# Designing a minibinder for Selenoprotein F

The target was Selenoprotein F from Rhabditida, possibly a single domain of it.

Target sequence: MDCRCSANKVEAEHKKYPLAHIEICECNLARFPQVQAFVKSDMVNQWGSHVKVRHVRGTLPTIKLKDVYGETQQTMNIEKWDTDTITEFLNAWIDY

Starting binder sequence: PSEEERLIRRFFEVFEDLEEETYEEILRIIERLRRVIRDEDLRRDIEEIREDLRRTIRENIDLAYYEALVLYRALERELERR

Folding the sequences together gives this model.
Amino acid sequence: MDCRCSANKVEAEHKKYPLAHIEICECNLARFPQVQAFVKSDMVNQWGSHVKVRHVRGTLPTIKLKDVYGETQQTMNIEKWDTDTITEFLNAWIDY
Amino acid sequence: PSEEERLIRRFFEVFEDLEEETYEEILRIIERLRRVIRDEDLRRDIEEIREDLRRTIRENIDLAYYEALVLYRALERELERR
Repeated sequence: MDCRCSANKVEAEHKKYPLAHIEICECNLARFPQVQAFVKSDMVNQWGSHVKVRHVRGTLPTIKLKDVYGETQQTMNIEKWDTDTITEFLNAWIDY
Repeated sequence: PSEEERLIRRFFEVFEDLEEETYEEILRIIERLRRVIRDEDLRRDIEEIREDLRRTIRENIDLAYYEALVLYRALERELERR
């Protein structure tokens, strides 16, 4: 039995990303108090420069996972997320 | 316990063993919850999360866990409110 575990094992292991942007707009952020609490506190600083807050006019709260070239690979709407979920997601998906 | 509470607790049970093949069961429970939840705001959130979950399962099933987790926590807060 030759199990060399191919380099592309199907989702037993997901790819991690070096950078995430949390996109928000101050225009509506108060409607999303968990996201507001996350980005306005030290919680967002847990990953250093691997997590950045970006202000995008008119956006609903979003996380974009980016590769080493800065290209967006995954996009998640987070307007319904609480701070614990945001933290758990970033811990699982950021390579830091 | 009400039908709402029984379905919420059933959702929790299936979530604790969530794997690729259990997402169909999760989606069936979510559909039933959408029909019995009386709180209009929660019902709307459930429908939005359901659609996000279906899309994420199709596009990247490893991310689907977090959509289910969002619903888990919303339902947990609903039970605490009562």

All structures and binding outcomes here were computed, and none was tested by experiment.

## Helix 4 and its surroundings

In round 1, the Y66D and E67R swaps severely compromised predicted affinity. Y66, on the binder's fourth helix, had rested against target W81, E88, F89 and W93, while E67 only grazed the target. The variant could not be placed reliably. Replacing a ring with a short acid on such an aromatic surface was a plausible cause, though E67R may have contributed.

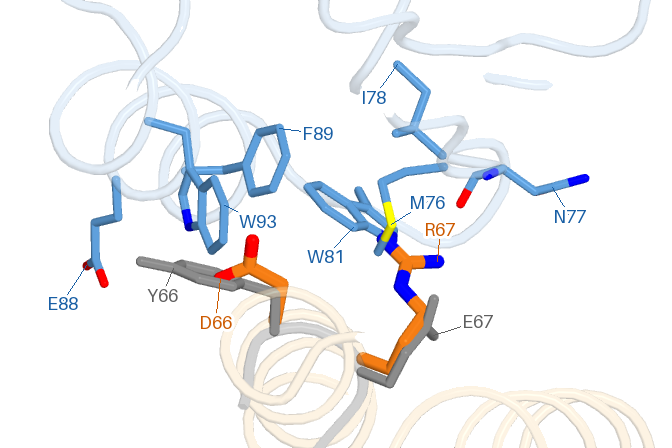
Y66D and E67R overlaid on the earlier pose near target M76, W81, F89 and W93, with old side chains gray, new ones orange and target residues blue. These views use one predicted model apiece and draw its polar contacts as dashes; the text follows the consensus of the predictions, so the two can differ.

Round 2 tried D62H and V70A, and predicted engagement intensified, making this variant the template, the design on which further swaps were made. H62 kept the aspartate's contact with target W93 and added target H14. The smaller A70 left target K80 but stayed against W81. Either the added ring or reduced crowding could have helped.

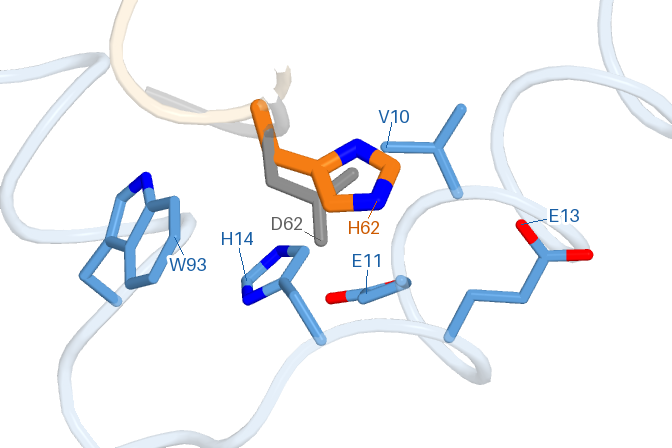
D62H beside target E13, H14 and W93.

For round 3, E51R with A74I, the predicted call was better, and both swaps joined the template. Position 51, on helix 3, made no lasting contact before or after, and I74 only brushed target K80. The contacts did not explain the gain.

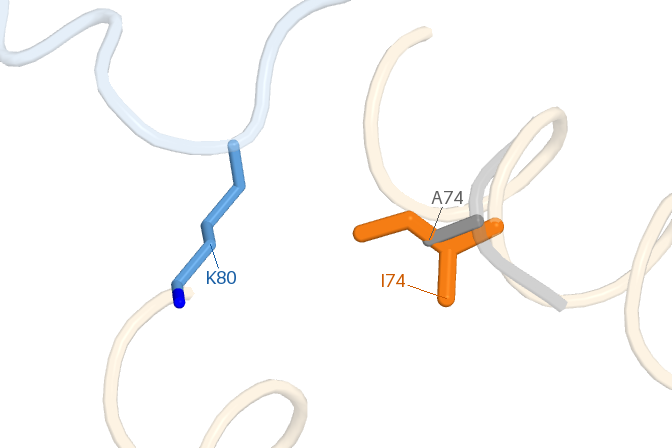
A74I beside target K80.

The T56G and H62D swaps of round 4 sharply reduced predicted affinity. D62 still touched target H14 and W93 but lost the histidine's contact with target E13, including a backbone hydrogen bond. Neither residue at 56 held the target steadily, although glycine may have loosened helix 3.

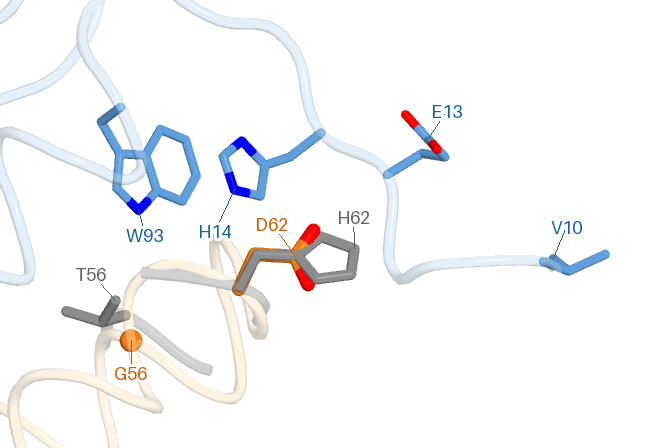
H62D and T56G, with target E13, H14 and W93.

## Around target W81

With D45E and A70E in round 5, modelled engagement waned drastically. Binder D45 had formed a salt bridge with target K80, and A70 had sat against target W81. No dependable binding mode emerged. Glutamate at 70 probably brought too much bulk and charge to the tryptophan, but lengthening the acid at 45 could also have mattered.

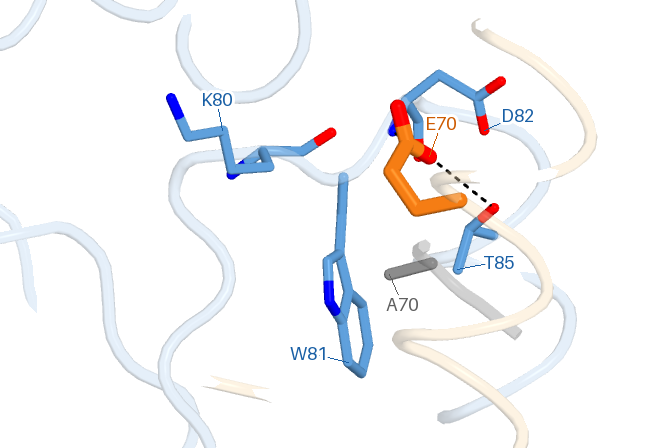
A70E among target K80, W81, D82 and T85.

Round 6 paired Y66F with Y72K, and the predicted call was better, so both were carried forward. F66 touched the same target residues as the tyrosine: W81, E88, F89, A92 and W93. Position 72 stayed off the interface, while binder T56 settled against target M76. Shedding a hydroxyl may have suited this largely nonpolar patch, though neither swap was tested alone.

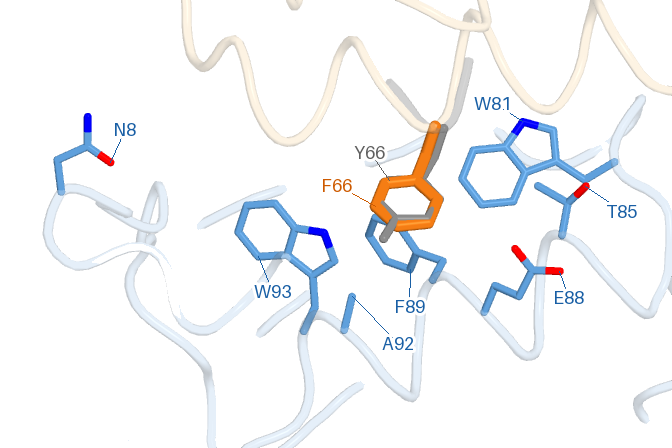
Y66F with target W81, E88, F89, A92 and W93.

In round 7, N60V and A70Y heavily compromised computed affinity. N60, in the binder loop before helix 4, had lightly touched target Q74 and W93. The variant's position on the target became uncertain. Tyrosine may have overfilled the space beside target W81, or valine may have distorted the loop, since asparagine adopts turn conformations that valine resists.

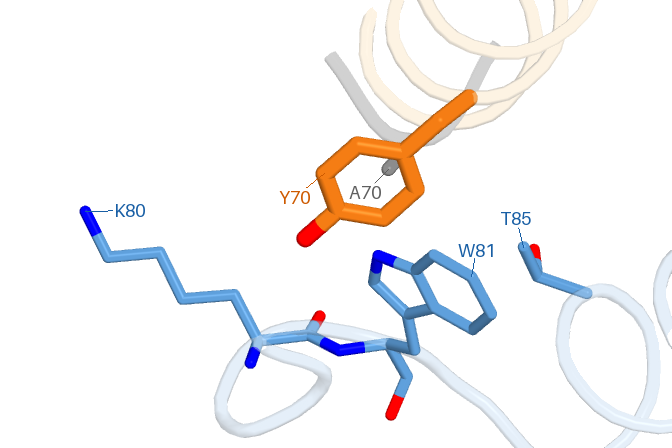
A70Y beside target K80, W81 and T85.

## The surface from target M76 to W93

Round 8 introduced R55L and L63H, and predicted engagement fell steeply. L55 lost the arginine's hydrogen bond to the backbone of target T75. H63 kept the leucine's target neighbors, Q74, M76, F89 and W93, but put a polar ring among mostly greasy side chains. Either change could have been costly, and a new salt bridge from binder E48 to target K80 did not compensate.

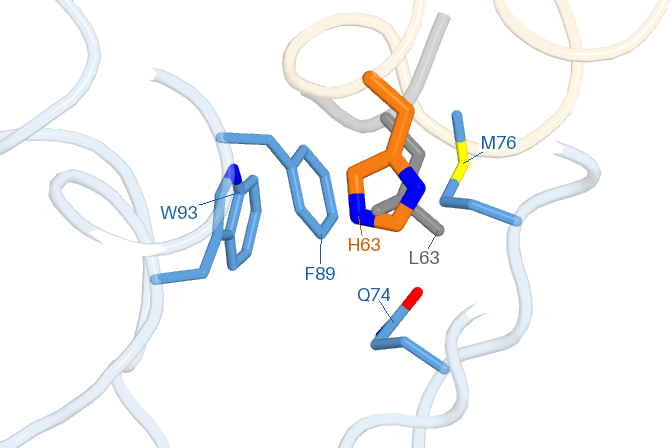
L63H among target Q74, M76, F89 and W93.

For E67D with R77W in round 9, the predicted call was no real difference, and the template stayed. E67 had leaned on target M76, whereas the shorter D67 only skimmed it, N77 and W81. Binder W77 lost the arginine's salt bridge to target D82, but binder R73 formed one, perhaps covering the loss.

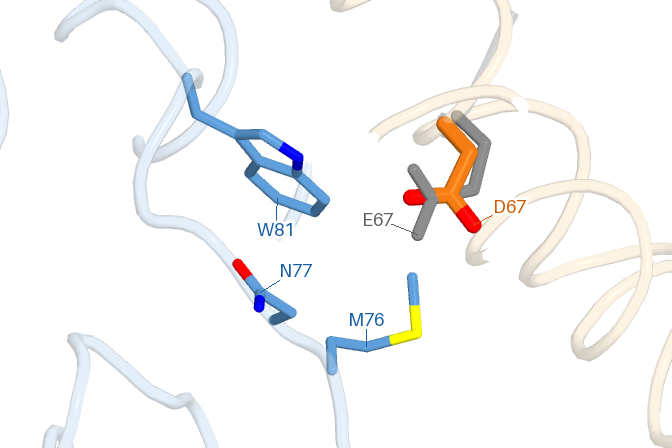
E67D near target M76, N77 and W81.

The H62S and F66H swaps of round 10 largely spared predicted affinity and were not retained. S62 kept target W93 but lost A12 and H14. H66 kept target W81, E88 and F89 but lost A92 and W93. This suggested that a smaller ring could suffice at 66 and that histidine was not essential at 62.

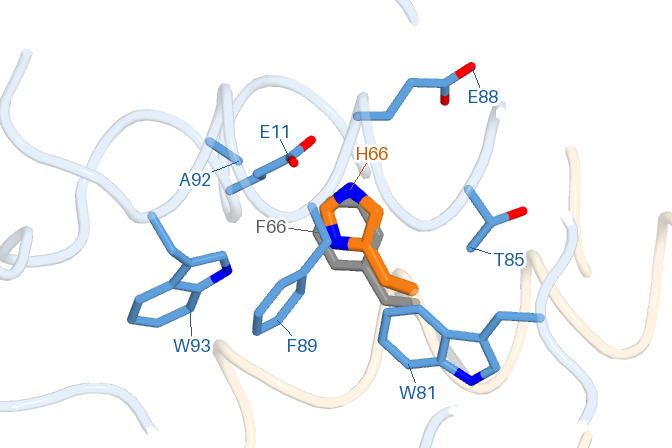
F66H with target W81, E88, F89, A92 and W93.

In round 11, with L63V and R73K, expected engagement waned greatly. V63 still met target M76, F89 and W93 but no longer reached Q74. K73 kept the hydrogen bond to target T85 while exchanging a salt bridge with target E88 for one with D82. As the charge at 73 was preserved, poorer filling by valine seemed the likelier cause.

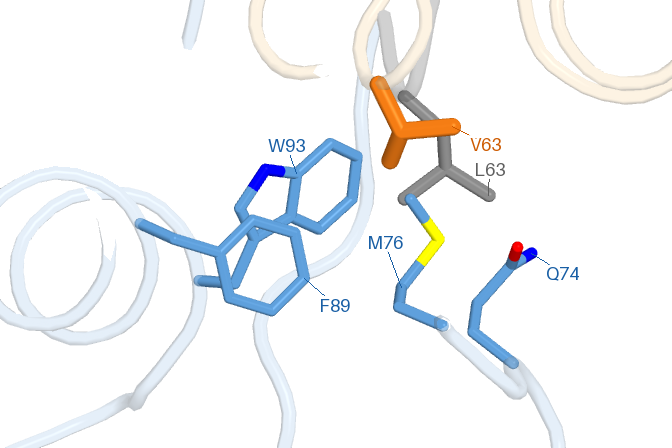
L63V among target Q74, M76, F89 and W93.

Round 12 combined E67Q and L69K, and the predicted call was much worse. Q67 added hydrogen bonds to target W81 and the backbone of target N77. K69 kept the leucine's contact with target T85 and formed a salt bridge with target E88, while binder R73 lost its bonds to both. The lysine may have displaced the arginine, so that new polar bonds came at the expense of existing ones.

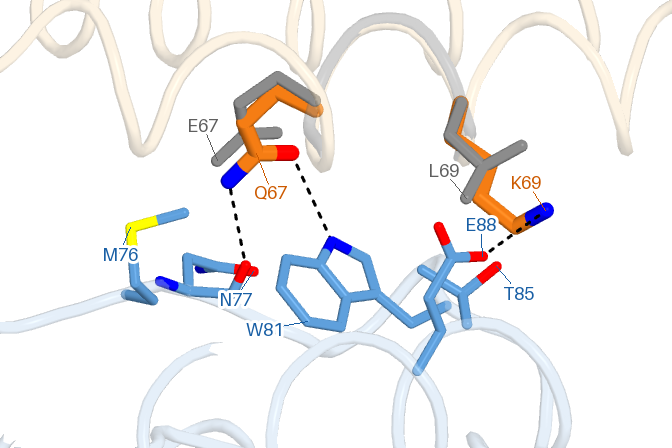
E67Q and L69K with target M76, N77, W81, T85 and E88.

The L63N and E67M swaps in round 13 badly compromised modelled affinity. N63 hydrogen-bonded to target Q74 and W93 but lost F89, while M67 lay against target M76 and W81. Every replacement of L63 had accompanied a large predicted loss, suggesting that its nonpolar bulk mattered, although each came with a second swap.

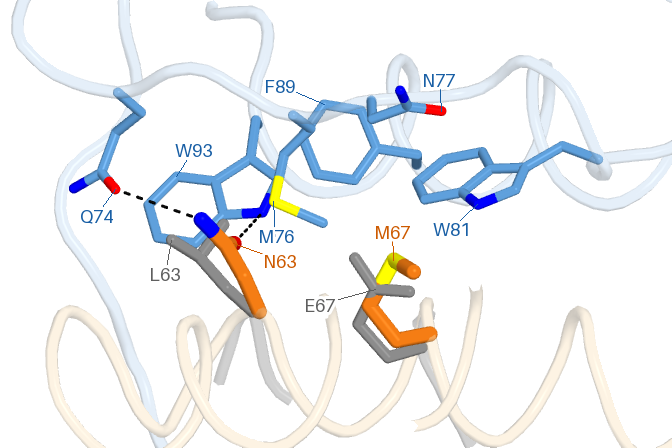
L63N and E67M with target Q74, M76, W81, F89 and W93.

## The polar edge at target D82, T85 and E88

Round 14 tested N60M and R73Q, and computed engagement dropped sharply. R73 had touched target D82, hydrogen-bonded to T85 and formed a salt bridge with E88. No trustworthy complex was obtained, so the loss could have come from removing that charge or from altering the binder loop at 60.

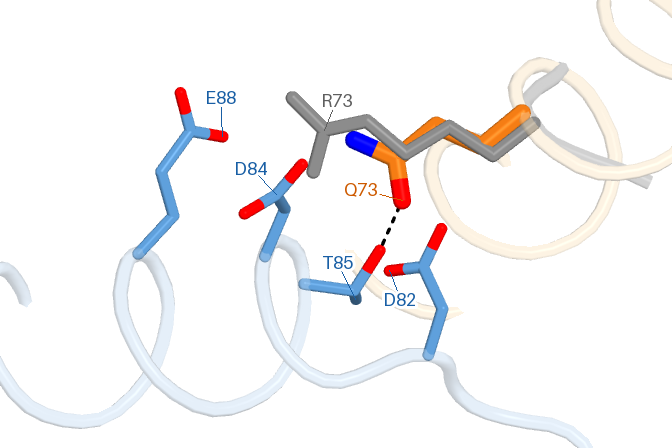
R73Q with target D82, D84, T85 and E88.

For L69Y with R73Q in round 15, the predicted call was little different, leaving the template in place. Q73 gave up the bonds to target T85 and E88 and hydrogen-bonded to D82 instead, while Y69 covered both T85 and E88. Arginine was therefore dispensable in this setting. Either tyrosine compensated, or N60M had caused the previous loss.

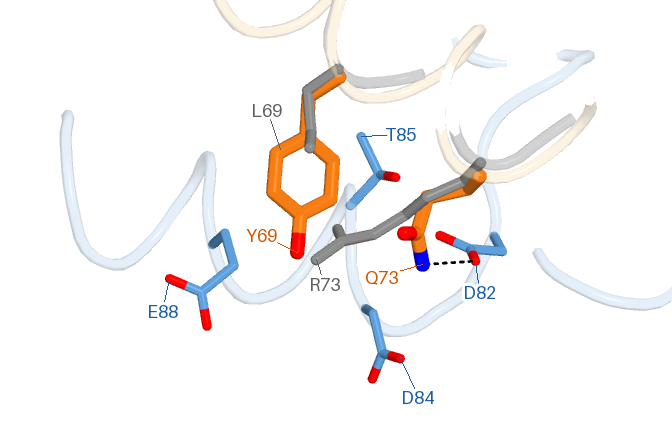
R73Q and L69Y with target D82, D84, T85 and E88.

In round 16, L69Y and A70V strongly compromised predicted affinity. V70 touched target K80 as well as W81. Y69 hydrogen-bonded to target E88, and binder R73 lost its bonds to target T85 and E88. Since L69Y had just been tolerated, the extra bulk at 70 was suspect, consistent with round 2. Competition between Y69 and the retained R73 was also possible.

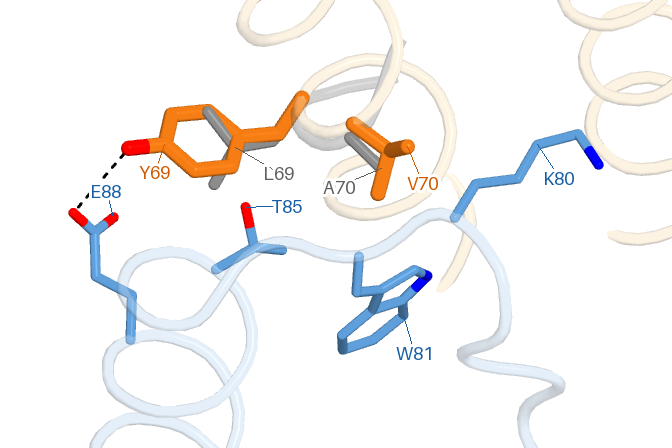
L69Y and A70V with target K80, W81, T85 and E88.

## What the target wants

The best design was the template from round 6, carrying E51R, D62H, Y66F, V70A, Y72K and A74I. Its interface was modelled with confidence, and it was predicted to bind far better than the starting design.

Final binder sequence: PSEEERLIRRFFEVFEDLEEETYEEILRIIERLRRVIRDEDLRRDIEEIRRDLRRTIRENIHLAYFEALALKRILERELERR

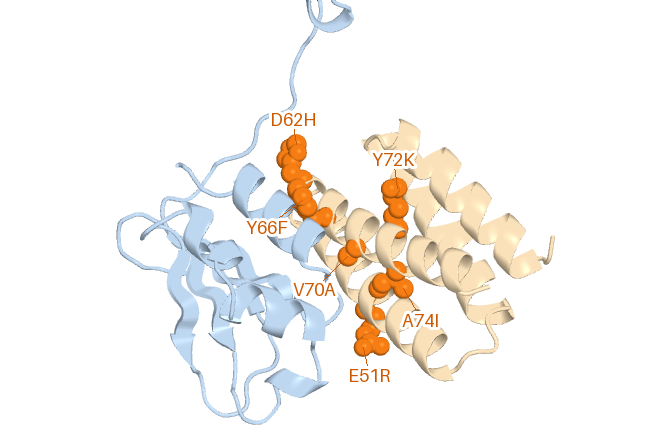
The final complex, with the target pale blue, the binder pale orange and side chains changed from the start as orange spheres.

Because swaps came in pairs, preferences at single positions remained inferences. The predictions favored a nonpolar core on binder helix 4: leucine at 63 against target M76, F89 and W93, a ring such as phenylalanine at 66, and a small alanine at 70 against target W81. At binder 62, histidine reached target H14 and W93, though serine was tolerated.

Around that core, the favored design kept binder D45 paired with target K80, R55 bonded to the target T75 backbone, and an acid at 67 near target M76. Binder R73 and R77 faced target E88 and D82, although each could be replaced in one setting.

The predictions argued against shrinking L63 or making it polar, placing aspartate at 62 or 66, enlarging A70, replacing loop residue N60, putting glycine in helix 3, or letting position 69 compete with R73. Above all, they favored side chains that fitted the target's aromatic surface over additional hydrogen bonds and salt bridges.